# An antibody Fv against a cupin surface of aromatic and charged residues

A binder for this site has to cover exposed aromatic rings while accommodating the charges of both signs that lie among them. Rings reward close nonpolar packing, but a lysine or glutamate stripped of water needs a polar partner in return. The target is a bacterial (S)-ureidoglycine aminohydrolase cupin domain-containing protein, and the site lies mostly on its β-strands. All structures and changes in binding described here come from computation, not experiment.

Target sequence: MSKVKIEKLSSEEQNKRNISNWPIWKKKRSRFDWFYEAEEECLILKGHVVVETDEGIFHLKKGDFVTFSQGLKCIWDIKEEIKKHYHFKE

Starting Fv: VH: EVQLVQSGAEVKKPGSSVKVSCKASGYTFSGTIIHWVRQAPGQGLEWIGEIISDDGSTKYNQKFKDRATLTVDKSTSTAYMELSSLRSEDTAVYYCARGVQMSMGGSFLVWGQGTLVTVSS VL: DIQMTQSPSSVSASVGDRVTITCKASQSIDDDLAWYQQKPGKSPKLLIYKATNLESGVPSRFSDSGSGTDFTLTISSLQPEDFATYFCQQNEDSLLTFGGGTKVEIK

Predicted structure:
């Protein structure tokens, strides 16, 4: 099972989950290692990121709803300043 | 309750080594990062390095890379920091700390109680 | 390395005072800044992360302003339990660095 799941959520599903009230995270063009200590769900609001993992390379763009599994070891390569809503699953 | 419990205070002679333990409880140890930070008496905080509990991958502050060794024992949910070739300026309280998710910027939410290491002749 | 310069090194204040503490990064760290409170003989406690986010349970009298290189922690009305040492920390770079600390003590 992939540790990066990308899907499109309808407006109805986004409203149902109250995603518009989730906190915002922003980061400028950069490249860094990251390790997910907890599952994170996020909705990409703007930007372009390449996430490199041992199982593949994932492109994140506006409108993507992304789930990162706990234990994912990756490299974030932010090509254009990213803005996202995020939520931890604990 | 999430806790990091460290080994007790140690008095060491210059040139020797010390190994400080940090036992995690109240959460799943695998899939986490343990950081090590020290604080000399009356001084600020200095990051030593980090270790990923799953595979033992480490990153070190360049200042310590030749003398510090971070390890984990998954079977006991315990992280270790060993510092060799001790000098008097290594006298400090040594902390382990657990990082937080990327969206919180890698801040340290949970800290061990600290271990005083005194290096004196 | 990103060096964090914190000022002042100490401040004497009375209960009810407004206290400000500054932290300057040697290069831009965006909003990748945290603040910690440390009381004598205790471990540091996270107050603020990602520059402006209060950790759960932290009183609203604590706030941060700034981004890039200049950050300010403000305690709007100092309480008896706020006498402590405060540290900033950057986590933009893989080498994590702390400011030198600011001791807030009773005037």
């Amino acid at each position: 099972m992939s540790k990066v799941k990308i899907e499109k959520l309808s407006s109805e599903e986004q409203n149902k989950r109250n995603i518009s009230n989730w906190p915002i995270w922003k980061k400028k063009r950069s490249r860094f290692d990251w390790f997910y200590e907890a599952e994170e769900e996020c909705l990409i609001l703007k930007g372009h990121v390449v996430v490199e993992t041992d199982e593949g390379i994932f492109h994140l763009k506006k409108g993507d709803f992304v789930t990162f599994s706990q234990g994912l070891k990756c490299i974030w390569d932010i090509k254009e300043e990213i803005k996202k809503h995020y939520h931890f699953k604990e | 309750e999430v806790q990091l419990v460290q080994s007790g205070a140690e008095v060491k002679k210059p040139g020797s080594s010390v190994k400080v333990s940090c036992k995690a409880s109240g959460y799943t140890f695998s899939g986490t990062i343990i950081h090590w930070v020290r604080q000399a008496p009356g001084q600020g905080l200095e990051w030593i390095g980090e270790i990923i509990s799953d595979d033992g991958s480490t990153k070190y502050n360049q200042k310590f890379k030749d003398r510090a060794t971070l390890t984990v024992d998954k079977s006991t949910s315990t992280a270790y920091m060993e510092l060799s070739s001790l000098r008097s300026e290594d006298t400090a309280v040594y902390y382990c700390a657990r990082g937080v998710q990327m969206s919180m910027g890698g801040s340290f939410l949970v800290w061990g109680q600290g271990t005083l290491v005194t290096v004196s002749s | 390395d990103i060096q964090m310069t914190q000022s002042p090194s100490s401040v004497s204040a009375s209960v009810g005072d407004r206290v400000t503490i500054t932290c300057k990064a040697s290069q831009s760290i965006d909003d990748d800044l945290a603040w910690y409170q440390q009381k004598p003989g205790k471990s540091p406690k996270l107050l603020i992360y990602k520059a402006t986010n209060l950790e759960s349970g932290v009183p609203s009298r604590f706030s941060d302003s700034g981004s890039g290189t200049d950050f300010t922690l403000t305690i709007s009305s100092l309480q008896p339990e706020d006498f402590a040492t405060y540290f900033c920390q950057q986590n933009e770079d893989s080498l994590l660095t702390f400011g030198g600390g600011t001791k807030v003590e009773i005037k």

Numbering is sequential along each chain and follows no antibody scheme. Each mutant is built from and compared with the current lead, initially the starting Fv, and its swaps are carried forward only if it takes the lead.

## Charged positions in the heavy and light chains

The first mutant combines heavy-chain Asp54→Leu, Arg98→Tyr and Gln101→Asp. Asp54, in CDR-H2, has no steady contact, while in CDR-H3 Arg98 forms a salt bridge with target Glu37 and Gln101 rests against target Phe88. The combination is computed to be strongly unfavorable, and no reliable binding geometry emerges. Removing a cation and adding an acid near target glutamates may be responsible, although the swaps cannot be separated.

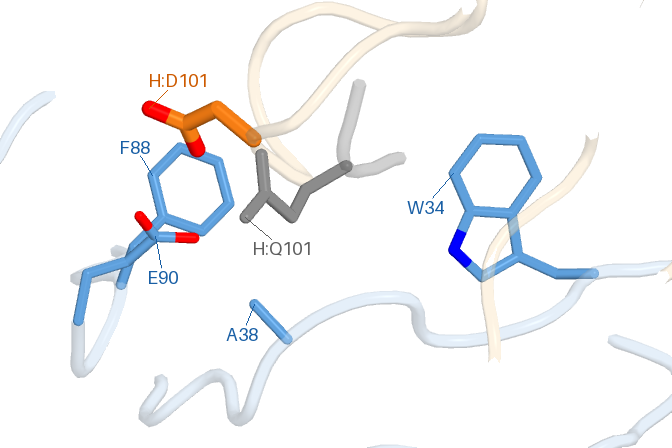
Heavy-chain Gln101→Asp laid onto the earlier pose, with the old side chain gray, the new one orange, and target Trp34, Ala38, Phe88 and Glu90 blue. Throughout, dashed lines are the polar contacts of just the one model drawn; the description keeps to bonds found in a majority of the models.

Heavy-chain Thr32→Asn comes next, with light-chain Asp30→Ser and Glu92→Asp. The threonine grazes target Phe35 and Glu37, the aspartate lies against target Lys28, and the glutamate pairs with target Lys27. These swaps are expected to reduce affinity. The pose is uncertain, but deleting one acid and shortening another plausibly serves the two lysines less well.

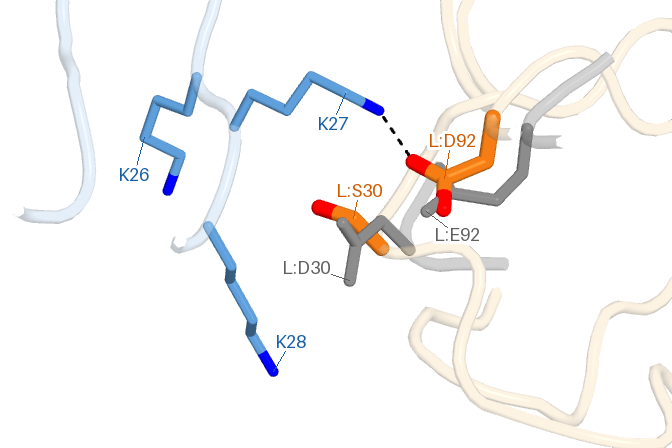
Light-chain Asp30→Ser and Glu92→Asp with target Lys26, Lys27 and Lys28.

Heavy-chain Arg98→Ile changes only the salt-bridge partner of target Glu37. The mutant is inferior by the score and cannot be placed with confidence. Isoleucine offers a carboxylate neither charge nor side-chain hydrogen bonds, which suggests that the ion pair matters.

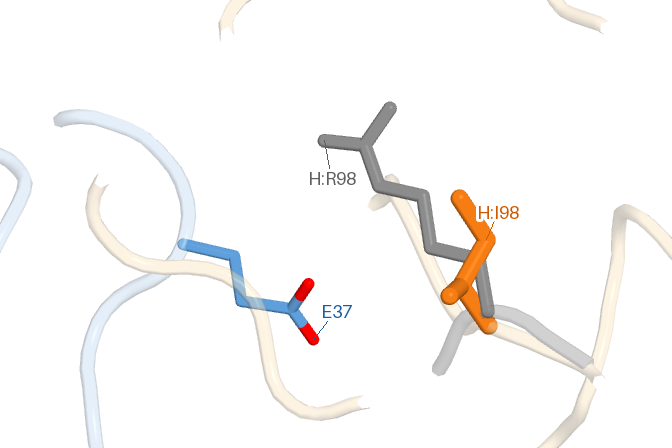
Heavy-chain Arg98→Ile laid onto the earlier pose, with target Glu37.

Heavy-chain Thr28→Asn alters a CDR-H1 residue with no persistent target contact. The swap is computed to be favorable, and this mutant becomes the current lead. Asparagine makes no steady contact either, so the contacts do not explain the gain.

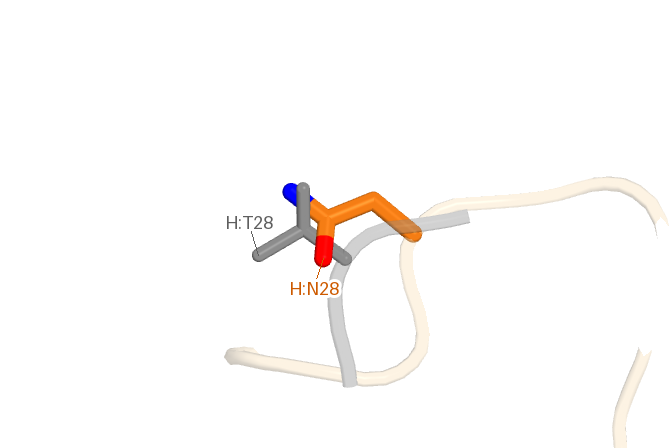
Heavy-chain Thr28→Asn, with no target residue near enough to draw.

In CDR-L1, light-chain Asp32→Tyr replaces another salt-bridge partner of target Lys27. It is expected to reduce affinity sharply, and the model finds no dependable pose. Lost charge pairing is a likely cause, perhaps compounded by the bulk of the ring.

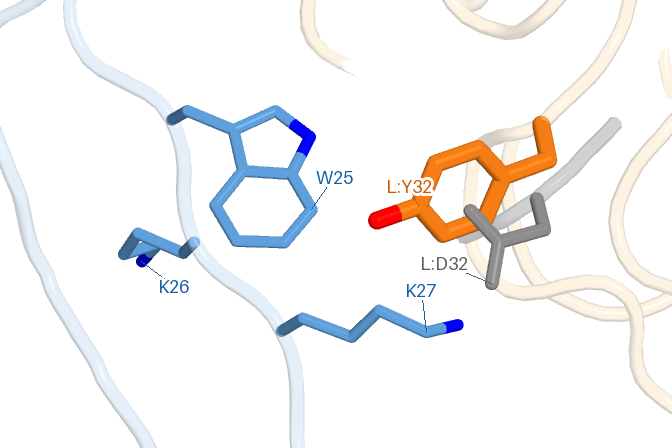
Light-chain Asp32→Tyr with target Trp25, Lys26 and Lys27.

Light-chain Lys50→Val removes a CDR-L2 lysine that lies against target Trp25, hydrogen-bonds to the backbone of target Lys26 and sits near the like charge of target Lys27. The swap is expected to hurt. Valine keeps the tryptophan contact, and light-chain Asp30 gains a salt bridge to target Lys27, but the backbone hydrogen bond disappears. The lysine's reach and polar tip apparently outweigh its repulsion.

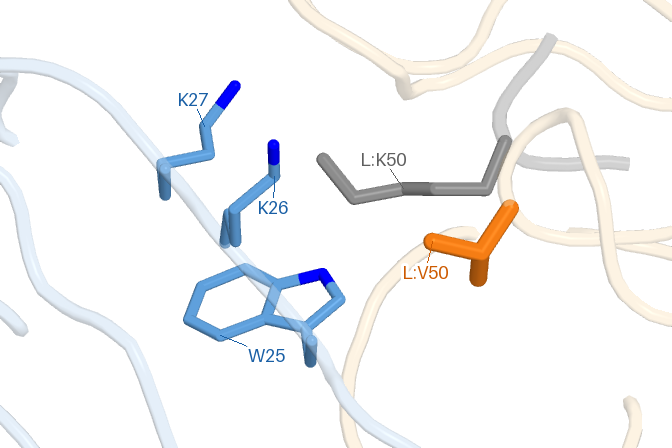
Light-chain Lys50→Val with target Trp25, Lys26 and Lys27.

## CDR-H1 and CDR-H3 across the strands

Heavy-chain Ile33→Trp enlarges a CDR-H1 residue that fits against target Phe35 and Glu37 and makes a backbone hydrogen bond to the latter. By the score, the mutant is far inferior. No trustworthy pose remains, possibly because an indole is too large for the space that isoleucine fills.

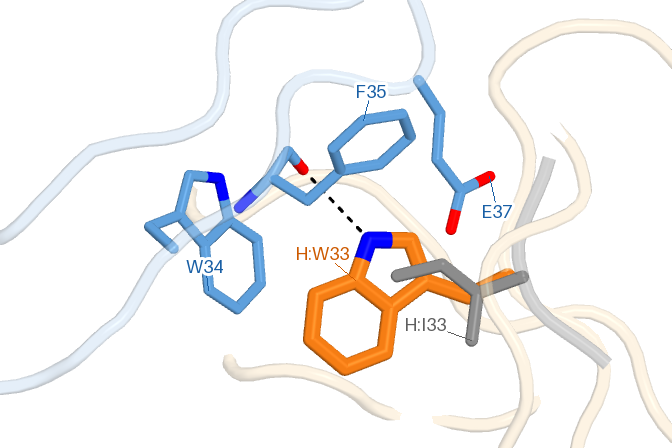
Heavy-chain Ile33→Trp with target Trp34, Phe35 and Glu37.

Heavy-chain Met102→Gly deletes a CDR-H3 side chain nestled among target Phe32, Trp34, Tyr36 and Trp76. This is computed to be unfavorable. Glycine only brushes target Tyr86 and Phe88, heavy-chain Gln101 leaves that phenylalanine, and light-chain Lys50 loses its hydrogen bond. Lost nonpolar packing and a looser loop could both contribute.

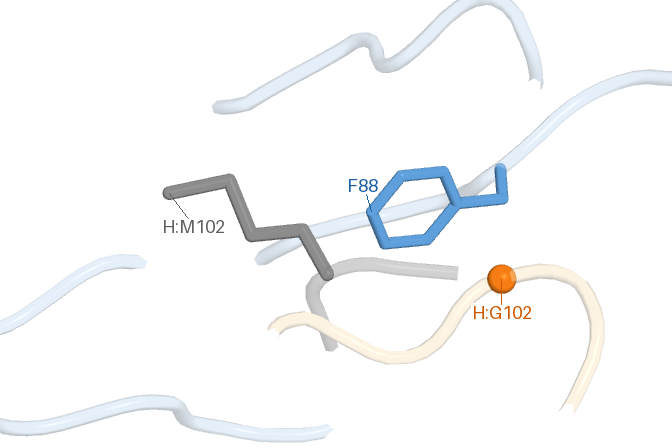
Heavy-chain Met102→Gly near target Phe88, with the old binder laid onto the new pose.

Heavy-chain Gly31→Ala adds a methyl group where CDR-H1 makes a backbone hydrogen bond to target Gln70. The swap is expected to enhance affinity and joins the current lead. In place of that bond, alanine packs against target Phe35 and Gln70. Heavy-chain Thr32 also gains a hydrogen bond to target Glu37, and heavy-chain Asp54 reaches target Phe35, so the methyl seems to help seat both loops around the ring.

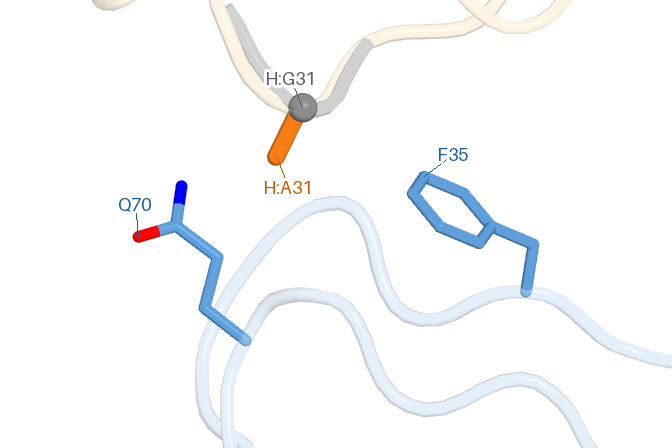
Heavy-chain Gly31→Ala with target Phe35 and Gln70.

Heavy-chain Ala31→His, Gln101→Arg and Met102→Ala are then made together. In the current lead, the alanine contacts target Phe35 and Gln70, the glutamine contacts target Phe88, and the methionine now only skims target Trp25, Trp34 and Phe88. The mutant is inferior by the score. Histidine meets target Gln70 and Gly71, arginine meets target Glu90, and the new alanine hardly reaches target Phe88. The contacts gained by heavy-chain Thr32 and Asp54 vanish. Poorer coverage of the aromatic rings is a plausible shared cause.

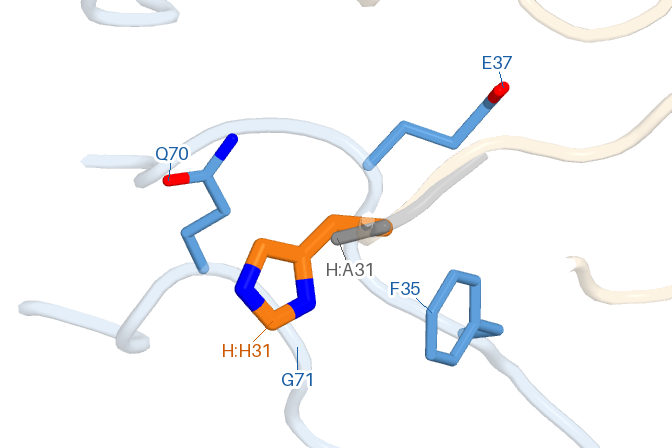
Heavy-chain Ala31→His with target Phe35, Glu37, Gln70 and Gly71.

Another mutant carries heavy-chain Ile33→Val, Asp54→Phe and Ser103→Met. The first two positions touch target Phe35. The CDR-H3 serine lies against target Trp25 and Tyr86, makes a backbone hydrogen bond to that tryptophan, and hydrogen-bonds to target Glu40 and Lys84. Together the swaps are expected to hurt. Valine and phenylalanine preserve their predecessors' contacts, whereas methionine touches target Tyr86 and Phe88 with none of the serine's bonds. This points toward position 103 without isolating it.

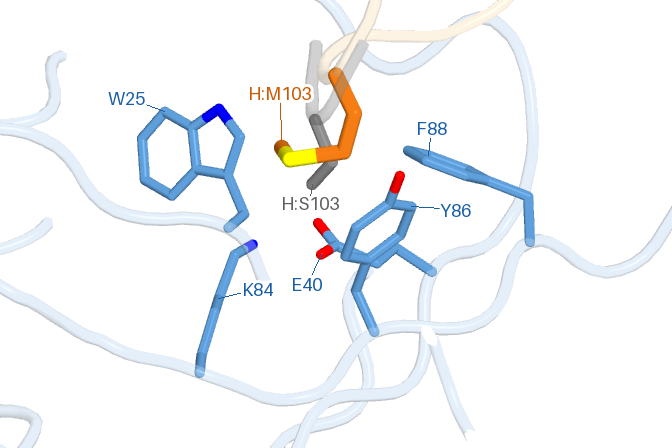
Heavy-chain Ser103→Met with target Trp25, Glu40, Lys84, Tyr86 and Phe88.

Heavy-chain Asn28→Leu, Met102→Leu and Ser103→Phe replace the same serine along with two lightly engaged residues, the asparagine now grazing target Gln70. The set is computed to be highly unfavorable. Leu28 has no steady partner, Leu102 contacts target Phe88, and Phe103 retains only target Tyr86. Heavy-chain Thr32 and Asp54 again lose their contacts. A large ring at 103 may displace the binder, though the leucines could share the blame.

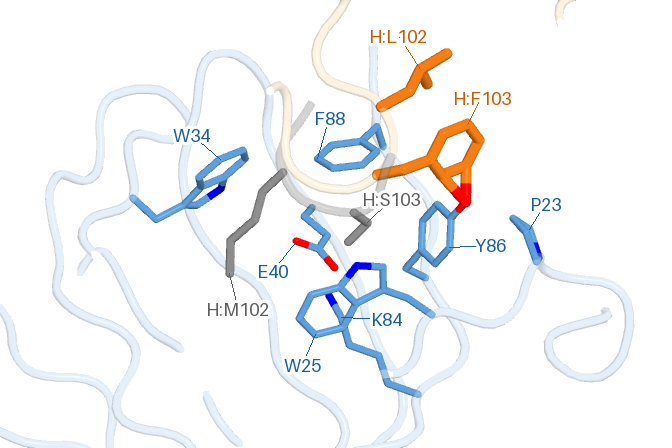
Heavy-chain Ser103→Phe and Met102→Leu with target residues including Trp25, Trp34, Tyr86 and Phe88.

Heavy-chain Arg98→Glu reverses the charge paired with target Glu37. A large reduction in affinity is expected, and the complex has no well-defined pose. Turning attraction into repulsion would explain a heavier penalty than neutral isoleucine incurs.

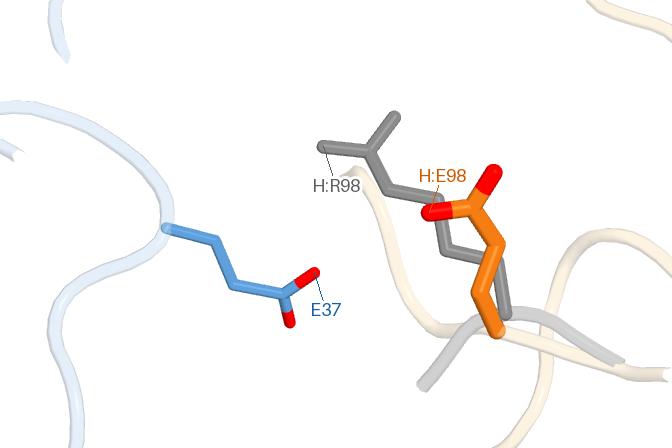
Heavy-chain Arg98→Glu laid onto the earlier pose, with target Glu37.

Heavy-chain Ser103→Pro removes the hydroxyl from the residue bonded to target Glu40 and Lys84. Superior by the score, this mutant becomes the current lead. Proline gives up those two bonds, keeps the backbone bond to target Trp25, and packs against target Trp25, Tyr86 and now Phe88. Heavy-chain Met104 also gains contact with target Lys27. A compact, stiff ring probably suits this aromatic patch better than the longer methionine and phenylalanine do.

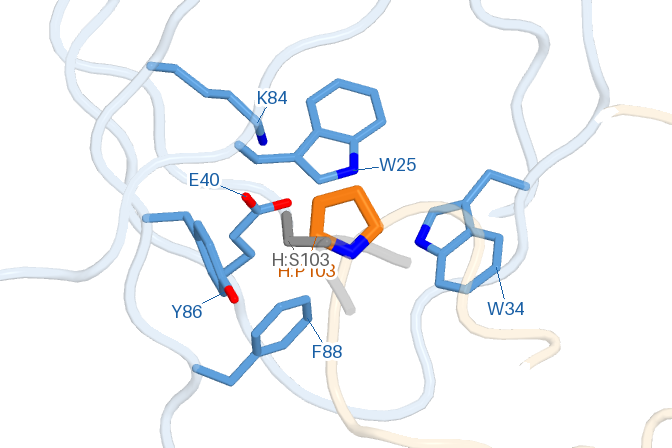
Heavy-chain Ser103→Pro with target Trp25, Trp34, Glu40, Lys84, Tyr86 and Phe88.

Heavy-chain Arg98→Tyr now appears alone, again replacing the partner of target Glu37. It is expected to hurt greatly. Tyrosine scarcely meets the glutamate, and heavy-chain Met104 loses target Lys27. Aliphatic, acidic and aromatic replacements all rank below arginine, consistent with a need for its positive charge.

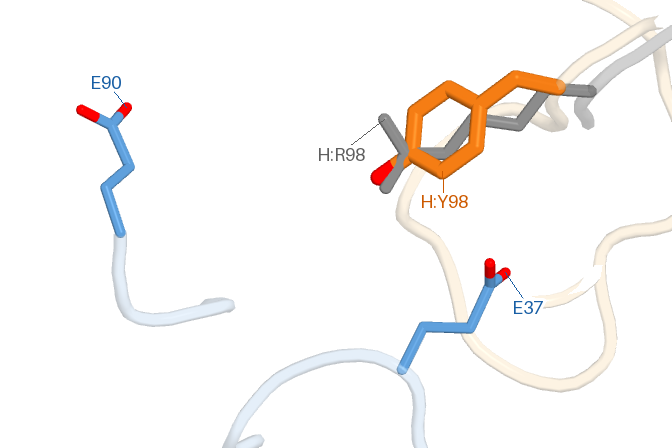
Heavy-chain Arg98→Tyr with target Glu37 and Glu90.

## CDR-L1 and the heavy-chain loops

Heavy-chain Pro103→Thr and Gly105→Arg are combined with light-chain Asp30→Thr. The proline occupies its aromatic patch, the glycine grazes target Trp34, and the aspartate lies against target Lys28 and hydrogen-bonds to its backbone. The result is far inferior by the score. Heavy-chain Thr103 lacks the backbone bond and the target Phe88 contact, while light-chain Thr30 only brushes target Lys27. Arginine contacts target Phe32 and Trp34 but brings its charge near target Lys27, and heavy-chain Met104 loses target Lys27 and Phe32. Repulsion, crowding and lost packing may all contribute.

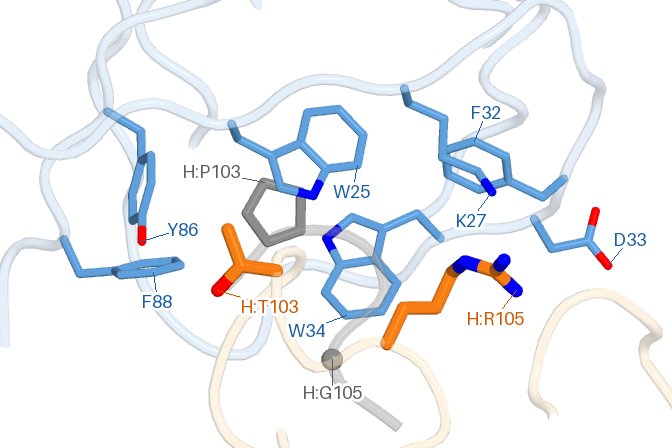
Heavy-chain Pro103→Thr and Gly105→Arg with target residues including Trp25, Lys27, Phe32, Trp34 and Tyr86.

Heavy-chain Thr32→Val and Asp54→Leu are combined with light-chain Asp30→Tyr. The threonine hydrogen-bonds to target Glu37, the heavy-chain aspartate touches target Phe35, and the light-chain aspartate engages target Lys28. The mutant is expected to enhance affinity, and all three swaps enter the current lead. Valine lightly touches target Phe35 and Glu37, and leucine gives that phenylalanine a nonpolar neighbor. Tyrosine spreads over target Lys26, Lys27 and Glu81, hydrogen-bonding to the glutamate.

Elsewhere, light-chain Lys50 gains contact with target Tyr86 and a bond to the backbone of target Ile24, and light-chain Glu92 adds a backbone bond to target Lys27. Heavy-chain Ala31 leaves target Gln70, heavy-chain Lys59 loses its salt bridge to target Asp33, and heavy-chain Pro103 loses its backbone bond. Better packing probably outweighs these losses, but no single swap can be credited.

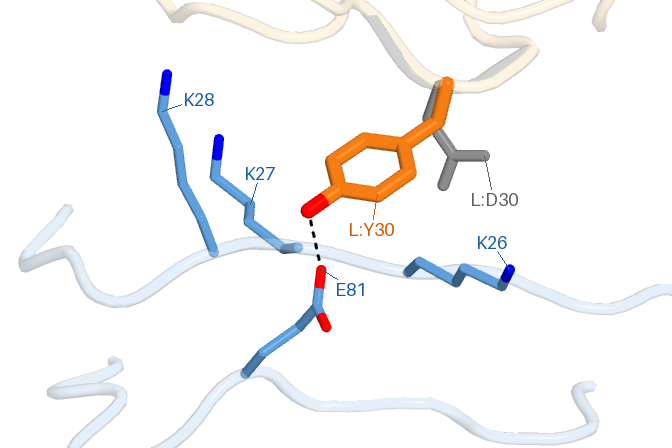
Light-chain Asp30→Tyr with target Lys26, Lys27, Lys28 and Glu81, the old binder laid onto the new pose.

Heavy-chain Val32→Lys puts a cation where valine skims target Phe35 and Glu37. The swap is computed to be unfavorable. Lysine lies against the glutamate and hydrogen-bonds to its backbone, and heavy-chain Ala31 regains target Gln70. These added contacts do not explain the decline, though partly burying a charge without a salt bridge might.

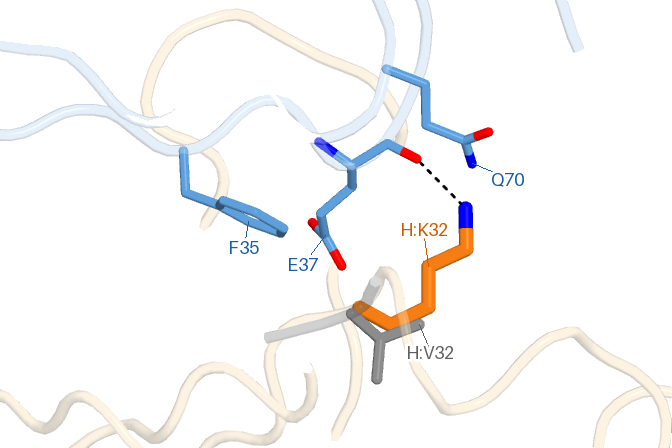
Heavy-chain Val32→Lys with target Phe35, Glu37 and Gln70.

## The interface as a whole

The best design carries heavy-chain Thr28→Asn, Gly31→Ala, Thr32→Val, Asp54→Leu and Ser103→Pro, with light-chain Asp30→Tyr. It is far superior to the start by the score, and its interface is predicted with confidence.

Its sequence is: VH: EVQLVQSGAEVKKPGSSVKVSCKASGYNFSAVIIHWVRQAPGQGLEWIGEIISLDGSTKYNQKFKDRATLTVDKSTSTAYMELSSLRSEDTAVYYCARGVQMPMGGSFLVWGQGTLVTVSS VL: DIQMTQSPSSVSASVGDRVTITCKASQSIYDDLAWYQQKPGKSPKLLIYKATNLESGVPSRFSDSGSGTDFTLTISSLQPEDFATYFCQQNEDSLLTFGGGTKVEIK

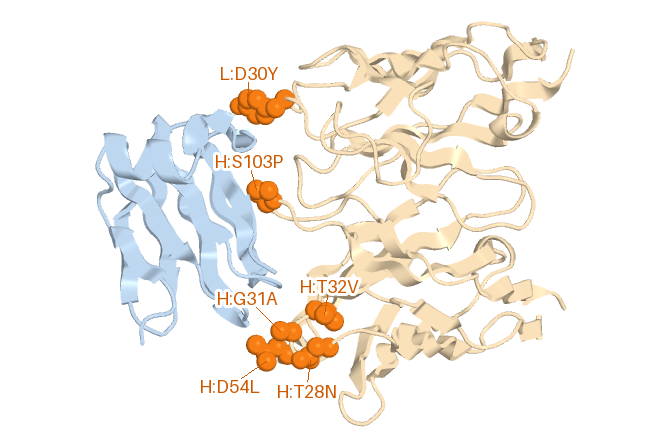
The whole final complex, with the target pale blue, the binder pale orange, and side chains that differ from the start as orange spheres.

The predictions favor compact nonpolar side chains on the target's rings. Heavy-chain Ala31, Ile33, Ile52 and Leu54 surround target Phe35. Heavy-chain Pro103 and Met104, assisted by Gln101, cover target Trp25, Phe32, Trp34, Tyr86 and Phe88.

They also favor matched polar partners, most clearly heavy-chain Arg98 for target Glu37. Heavy-chain Asp55 and Ser57 serve target Lys73, although neither is varied here. On the light chain, the preferred arrangement keeps acids at 32 and 92 on the side facing target Lys27, lysine at 50 to reach the target backbone and, on the evidence of a combined mutant, tyrosine at 30 beside target Glu81.

The predictions disfavor replacing heavy-chain Arg98, placing large rings at heavy-chain 33 or light-chain 32, stripping heavy-chain 102 to glycine, and adding lysine at heavy-chain 32. Combined mutants also caution against bulk at heavy-chain 103 and arginine at heavy-chain 105.